Nanobody design against a DUF3717 domain-containing protein

The target was a DUF3717 domain-containing protein from Burkholderiaceae.

Target sequence: MPSDTYSISELEIAINYWRERFPSRGDELALCPEASALATLYASMIVHAQQTFSFQEQNGRVRAALDAAYEVLQR

Starting nanobody, numbered sequentially along the chain: EVQLQASGGGFVQPGGSLRLSCAASGSTLSDFDMGWFRQAPGKEREFVSAIFPSDDETSYYADSVKGRFTISRDNSKNTVYLQMNSLRAEDTATYYCAPLYLYLRGDESDYWGQGTQVTVSS

Co-folded model of the target and the binder:
Amino acid sequence: MPSDTYSISELEIAINYWRERFPSRGDELALCPEASALATLYASMIVHAQQTFSFQEQNGRVRAALDAAYEVLQR
Amino acid sequence: EVQLQASGGGFVQPGGSLRLSCAASGSTLSDFDMGWFRQAPGKEREFVSAIFPSDDETSYYADSVKGRFTISRDNSKNTVYLQMNSLRAEDTATYYCAPLYLYLRGDESDYWGQGTQVTVSS
Repeated sequence: MPSDTYSISELEIAINYWRERFPSRGDELALCPEASALATLYASMIVHAQQTFSFQEQNGRVRAALDAAYEVLQR
Repeated sequence: EVQLQASGGGFVQPGGSLRLSCAASGSTLSDFDMGWFRQAPGKEREFVSAIFPSDDETSYYADSVKGRFTISRDNSKNTVYLQMNSLRAEDTATYYCAPLYLYLRGDESDYWGQGTQVTVSS
């Protein structure tokens, strides 16, 4: 059973999973909604020098995006 | 293809000032949490400063640059700036701008561009 604690590296992997699933063809910086929700959390972690976060403390969009990515990637 | 173009670097003496500019073609930078990062040879890329899209444009700084650097944004010019004052030798690095989500610890850096060199030496 995966722990409630995610690392910043696991978040990076999930962001890249969504970017690869919905690659941009024009605006290469544009993000699908799932990648965008995860990227917002990531930005907060960068500016606060955070290395981990709690899954259950996150909003539903973030939790769903992580769950869907890691259902495929098998955490 | 999006090109994140950092410019405004140069050679400067300790205590000097430089202003860096970050522009993009093919993307609207005001939609993103934009950041400045730097990398000295043989070191990992490190966070310098960020500015978030909001009415108040909330800004963040690494402890090493706080009080000396100021990040700003001009959305009408699709440009982000980094004003660097009181420069020190340890500020010597290549400076890059990107949305914060591109600060990936892996080698997923297709969008970083070439950066702009800042050299602080007496």

All structures and binding effects here are computed predictions, not measurements, and may be mistaken.

Trial 1. The first substitution was Y101->F in the binder's CDR3. The tyrosine lay against target R19, L31 and A39 and hydrogen-bonded to the backbone of target L29. In silico, the variant matched the starting design, which remained the running best. Phenylalanine lost the hydrogen bond but touched all four residues, suggesting that the hydroxyl was dispensable.

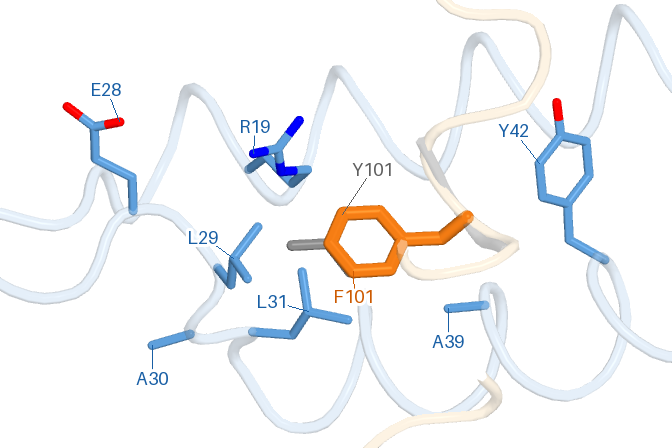
Y101->F near target R19, L29, L31 and A39, with the old side chain gray, the new one orange and target residues blue. Dashes in these pictures mark polar contacts in a single prediction; only those that persist from model to model count as bonds in the text.

Trial 2. L104->F in CDR3 was paired with Y111->R at the loop's end. The leucine touched target E12 and Y42, and the tyrosine touched target E28. The pair underperformed the running best by a wide margin in silico. No reliable binding pose emerged, so crowding by the larger ring at 104 was only a guess, and neither substitution could be blamed alone.

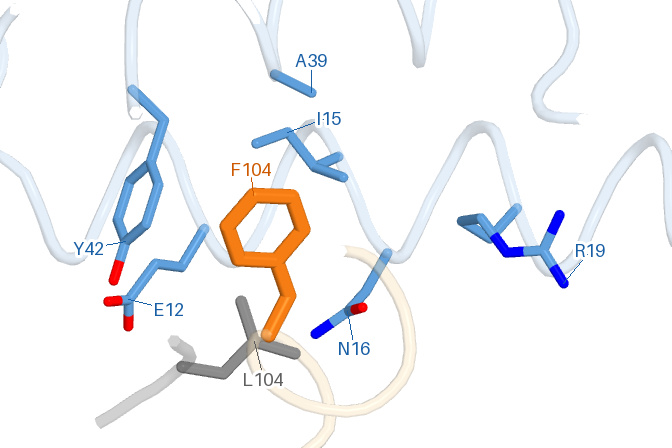
L104->F near target E12, N16 and Y42.

Trial 3. P99->M and Y101->L came together in CDR3. The proline rested on target L29, beside the tyrosine's contacts with target R19, L31 and A39. This variant badly underperformed in silico and could not be placed confidently on the target. Losing proline's backbone constraint, tyrosine's broad ring or both may have unsettled the loop.

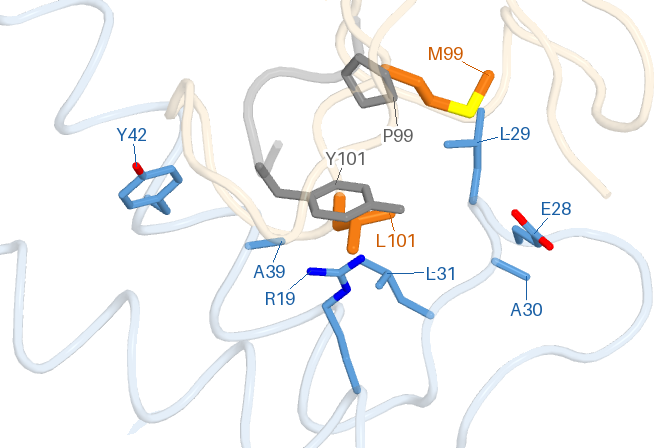
Y101->L and P99->M, laid onto the earlier design's pose, near target R19, L29, L31 and A39.

Trial 4. Y101->R put a flexible, positive side chain in place of the ring that met target R19, L29, L31 and A39. The computed result was a tie with the running best. Arginine only grazed target S36, A39 and T40, and binder D33 left target A43. However, binder L100 gained contact with target I46 and binder Y103 with target Y42, which perhaps compensated.

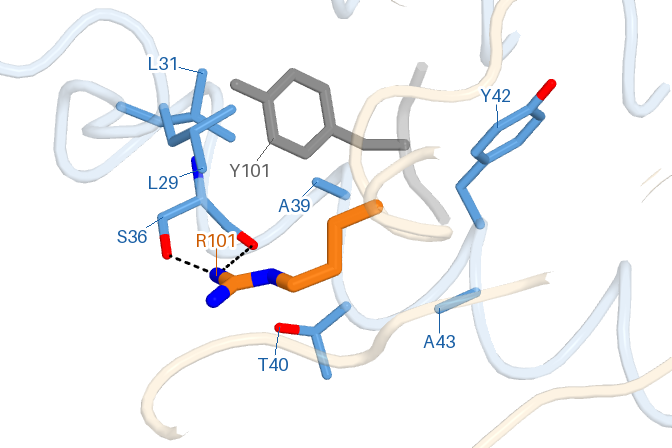
R101 from Y101->R near target S36, A39 and T40.

Trial 5. In CDR2, F52->M replaced a ring that covered target A43 and V47. Performance in silico was essentially unchanged. Methionine found no stable partner, and the binder's framework Y60 lost target H48, so these contacts apparently contributed little in this design.

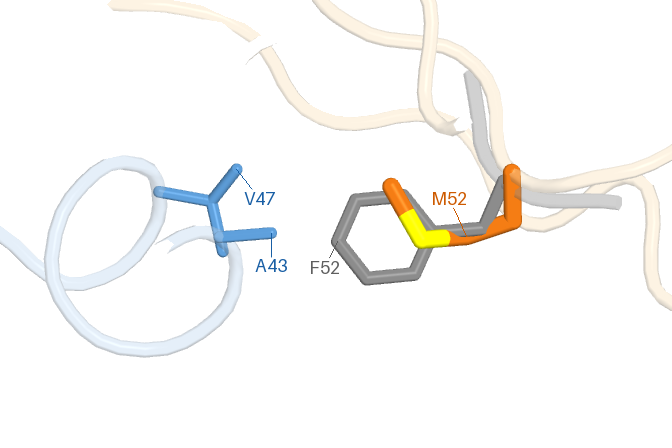
F52->M near target A43 and V47.

Trial 6. Y103->L altered a CDR3 residue that leaned on target I46 and hydrogen-bonded through its backbone to target Y42. It outperformed the running best in silico and was carried forward. Leucine kept both interactions. Binder F52 gained target S44, while binder V2 and F47 lost target E28 and I46, respectively. A compact aliphatic side chain may have fitted against I46 more easily, though the contacts gave no clear explanation.

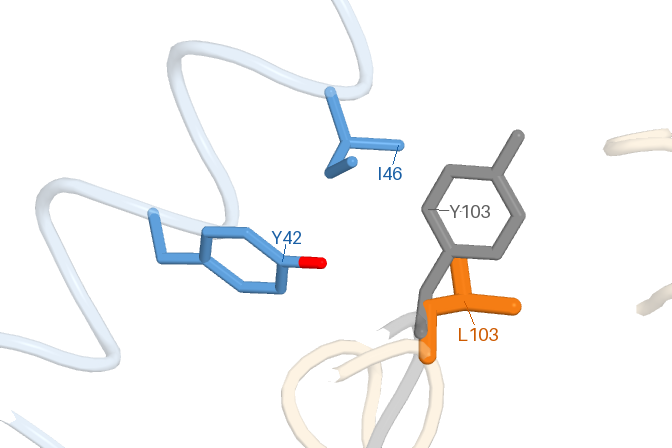
Y103->L beside target Y42 and I46.

Trial 7. G26->K added a positive side chain in CDR1, where glycine had only brushed target D27. The variant performed on a par with the running best, now carrying L103, in silico. Lysine skimmed target G26 and D27 without forming a salt bridge, and binder V2 lost target L29. The charge probably sat too far out to matter.

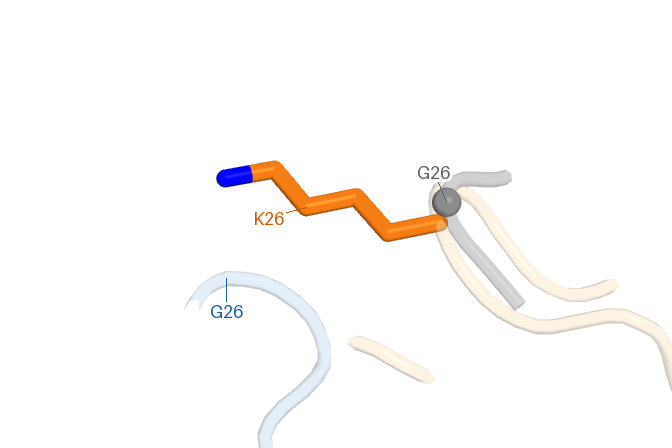
Binder G26->K near the target's own G26.

Trial 8. R105->S shortened a CDR3 side chain that was in faint contact with target E12 and N16. The prediction hardly moved, and arginine stayed. Serine hydrogen-bonded to target R19, which binder Y101 also gained as a contact. An exposed hydrogen bond competes with water, which may explain the lack of benefit.

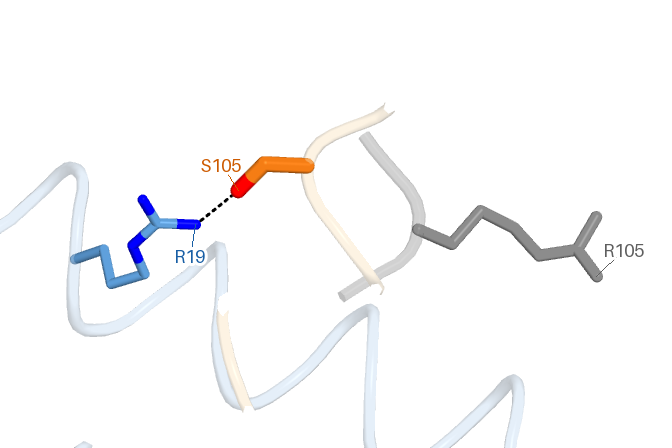
R105->S near target R19, with the old binder laid onto the new pose.

Trial 9. L104->A trimmed a CDR3 side chain that, in the running best, pressed against target E12, I15, R19 and Y42. The variant far outperformed that design in silico and replaced it. Alanine still touched E12 and Y42, and its backbone now hydrogen-bonded to target N16 and Y42. Binder Y101 gained target R19, while binder F52 lost target S44. Removing bulk probably let the main chain settle close enough to make those bonds.

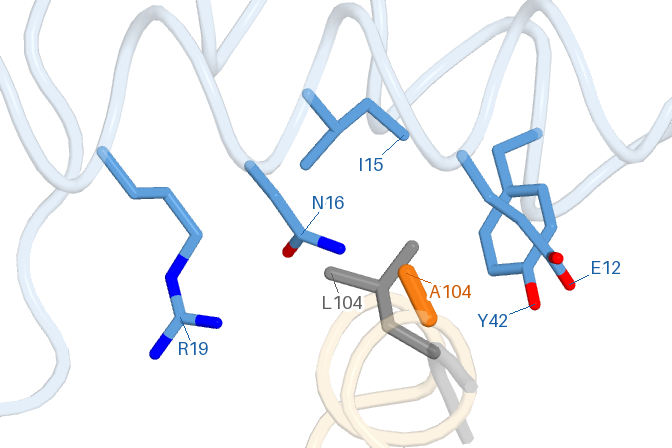
L104->A among target E12, I15, N16, R19 and Y42.

Trial 10. Two neighboring CDR3 leucines changed, L102->Q and L103->F. The first lightly touched target R19 and L29, and the second sat on target Y42 and I46. Together the substitutions underperformed severely in silico, leaving no trustworthy pose. A ring at 103 would fit poorly if the lesson of trial 6 held, but tyrosine had been tolerated there, and the polar glutamine could equally have been responsible.

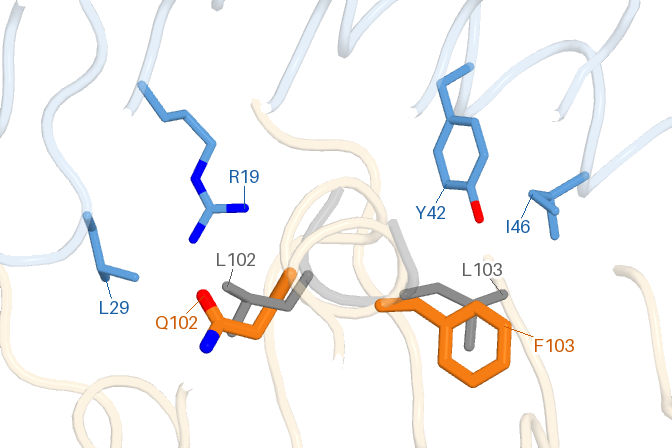
L102->Q and L103->F near target R19, L29, Y42 and I46.

Trial 11. P99->I exchanged the CDR3 proline on target L29 for a branched hydrophobic residue. In silico it underperformed the running best by a long way. Isoleucine scarcely reached L29, and binder L4, L103 and Y111 lost target L29, I46 and E28, respectively. Such scattered losses suggested that proline held the loop in a shape that hydrophobicity alone could not maintain.

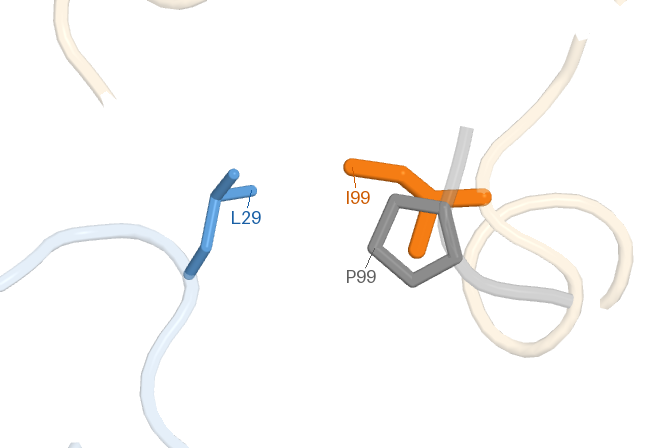
P99->I beside target L29.

Trial 12. L100->I was combined with G106->P, both in CDR3. The leucine touched target A43, while the glycine had no consistent partner. The pair outperformed in silico and became the running best. Isoleucine spread across target Y42, A43 and I46, and proline stayed off the target. Fuller hydrophobic coverage, a stiffer loop or both could have helped, as neither substitution was tried alone.

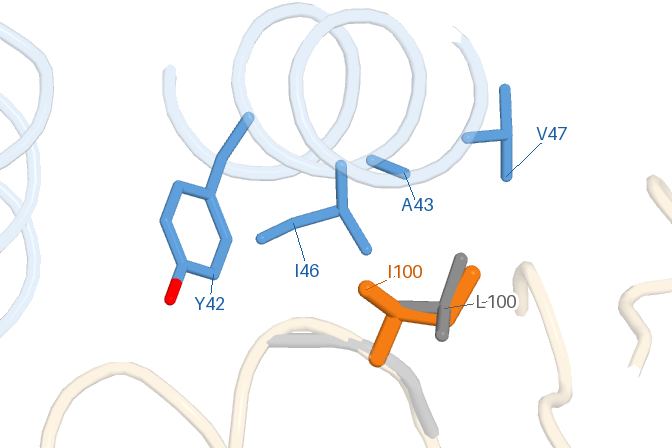
L100->I against target Y42, A43 and I46.

Trial 13. G26->N in CDR1 accompanied A104->Q in CDR3. The glycine had no steady partner, whereas the alanine touched target E12 and Y42 and made backbone hydrogen bonds to target N16 and Y42. The variant underperformed in silico. Asparagine just grazed target G26 and D27. Glutamine kept alanine's partners but bonded to N16 through its side chain instead, and binder F32 and L103 lost target A30 and Y42, respectively. Renewed bulk at 104 was a plausible cause, though not an isolated one.

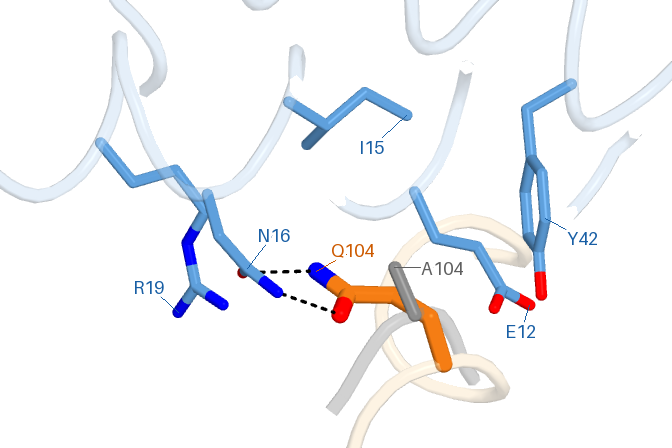
A104->Q near target E12, N16 and Y42.

Trial 14. R105->Q removed a CDR3 charge that by now formed a salt bridge with target E20, alongside a contact with target N16. The variant drew level with the running best in silico and was not kept. Glutamine rested on target R19 instead. As with serine earlier, the position seemed content with a different polar side chain.

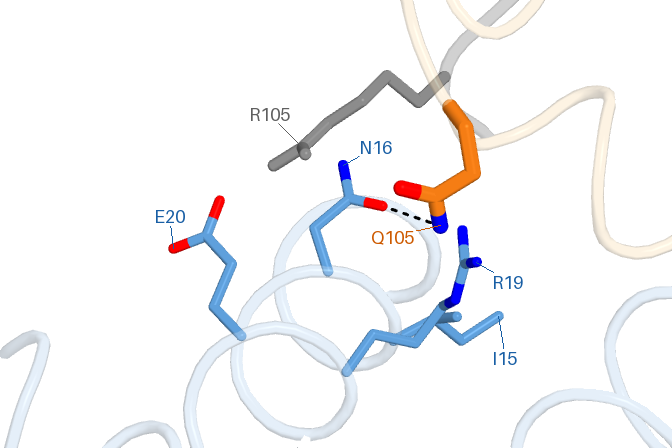
R105->Q near target N16, R19 and E20.

Trial 15. P99->E placed an acid where the CDR3 proline met target L29. It heavily underperformed in silico. Glutamate made only glancing contact with L29, binder L4 lost that residue, and binder R105 shifted from target N16 and E20 to R19. A charge suits a leucine surface poorly, but since isoleucine had also fared badly, the lost proline geometry was the likelier common cause.

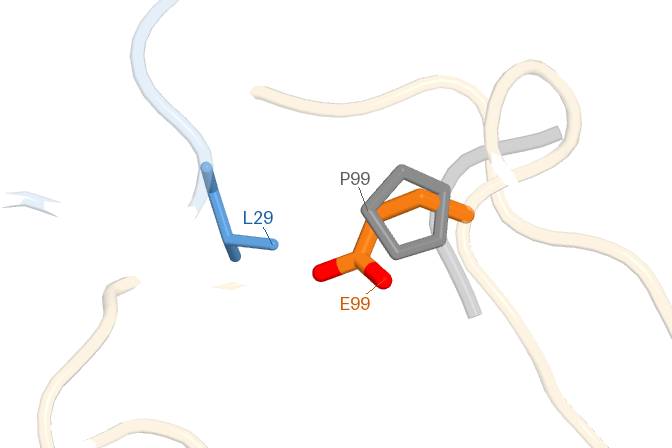
P99->E beside target L29.

Trial 16. S27->K in CDR1 was joined by F52->V in CDR2. The serine touched target L29, and the phenylalanine covered target A43, S44 and V47. This combination underperformed the running best in silico. Lysine formed a salt bridge with target D27, while valine made no lasting contact. Binder Y101 gained contact with target L29 and binder Y111 hydrogen-bonded to target E28, but binder F32 lost target A30. Lost coverage may have outweighed the new polar bonds, although methionine at 52 had shed contacts harmlessly, leaving the cause uncertain.

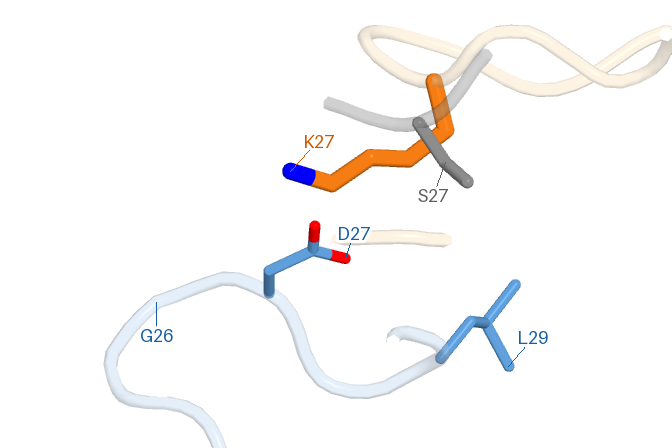
Binder S27->K near target G26, D27 and L29.

The best design overall came from trial 12 and carried L100->I, Y103->L, L104->A and G106->P. It far outperformed the starting nanobody in silico, with a confidently predicted interface.

Final sequence: EVQLQASGGGFVQPGGSLRLSCAASGSTLSDFDMGWFRQAPGKEREFVSAIFPSDDETSYYADSVKGRFTISRDNSKNTVYLQMNSLRAEDTATYYCAPIYLLARPDESDYWGQGTQVTVSS

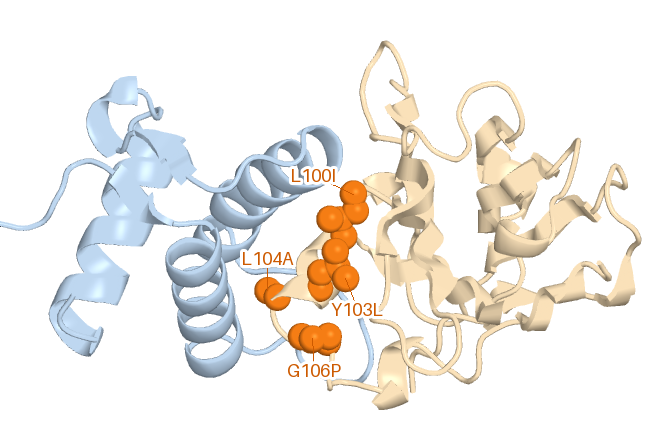
The final complex, with the target pale blue, the binder pale orange and side chains that differ from the start shown as orange spheres.

For this target, the predictions favored a CDR3 that fitted closely against the helices and the loop around target L29. The clearest preferences were proline at binder 99, resting on L29, and a small residue at binder 104, where alanine allowed backbone hydrogen bonds to target N16 and Y42. Aliphatic side chains suited the target's Y42, A43 and I46 patch: leucine at binder 103 and isoleucine at 100, the latter supported only together with proline at 106.

Binder F32 also covered target L29 and A30, and binder F47, F52 and Y60 surrounded target V47, although 52 accepted methionine. Binder 101 tolerated tyrosine, phenylalanine or arginine, and 105 accepted several polar residues. The predictions argued against replacing P99 or restoring bulk at 104, and gave little reason to chase extra salt bridges or hydrogen bonds at the edge of the interface.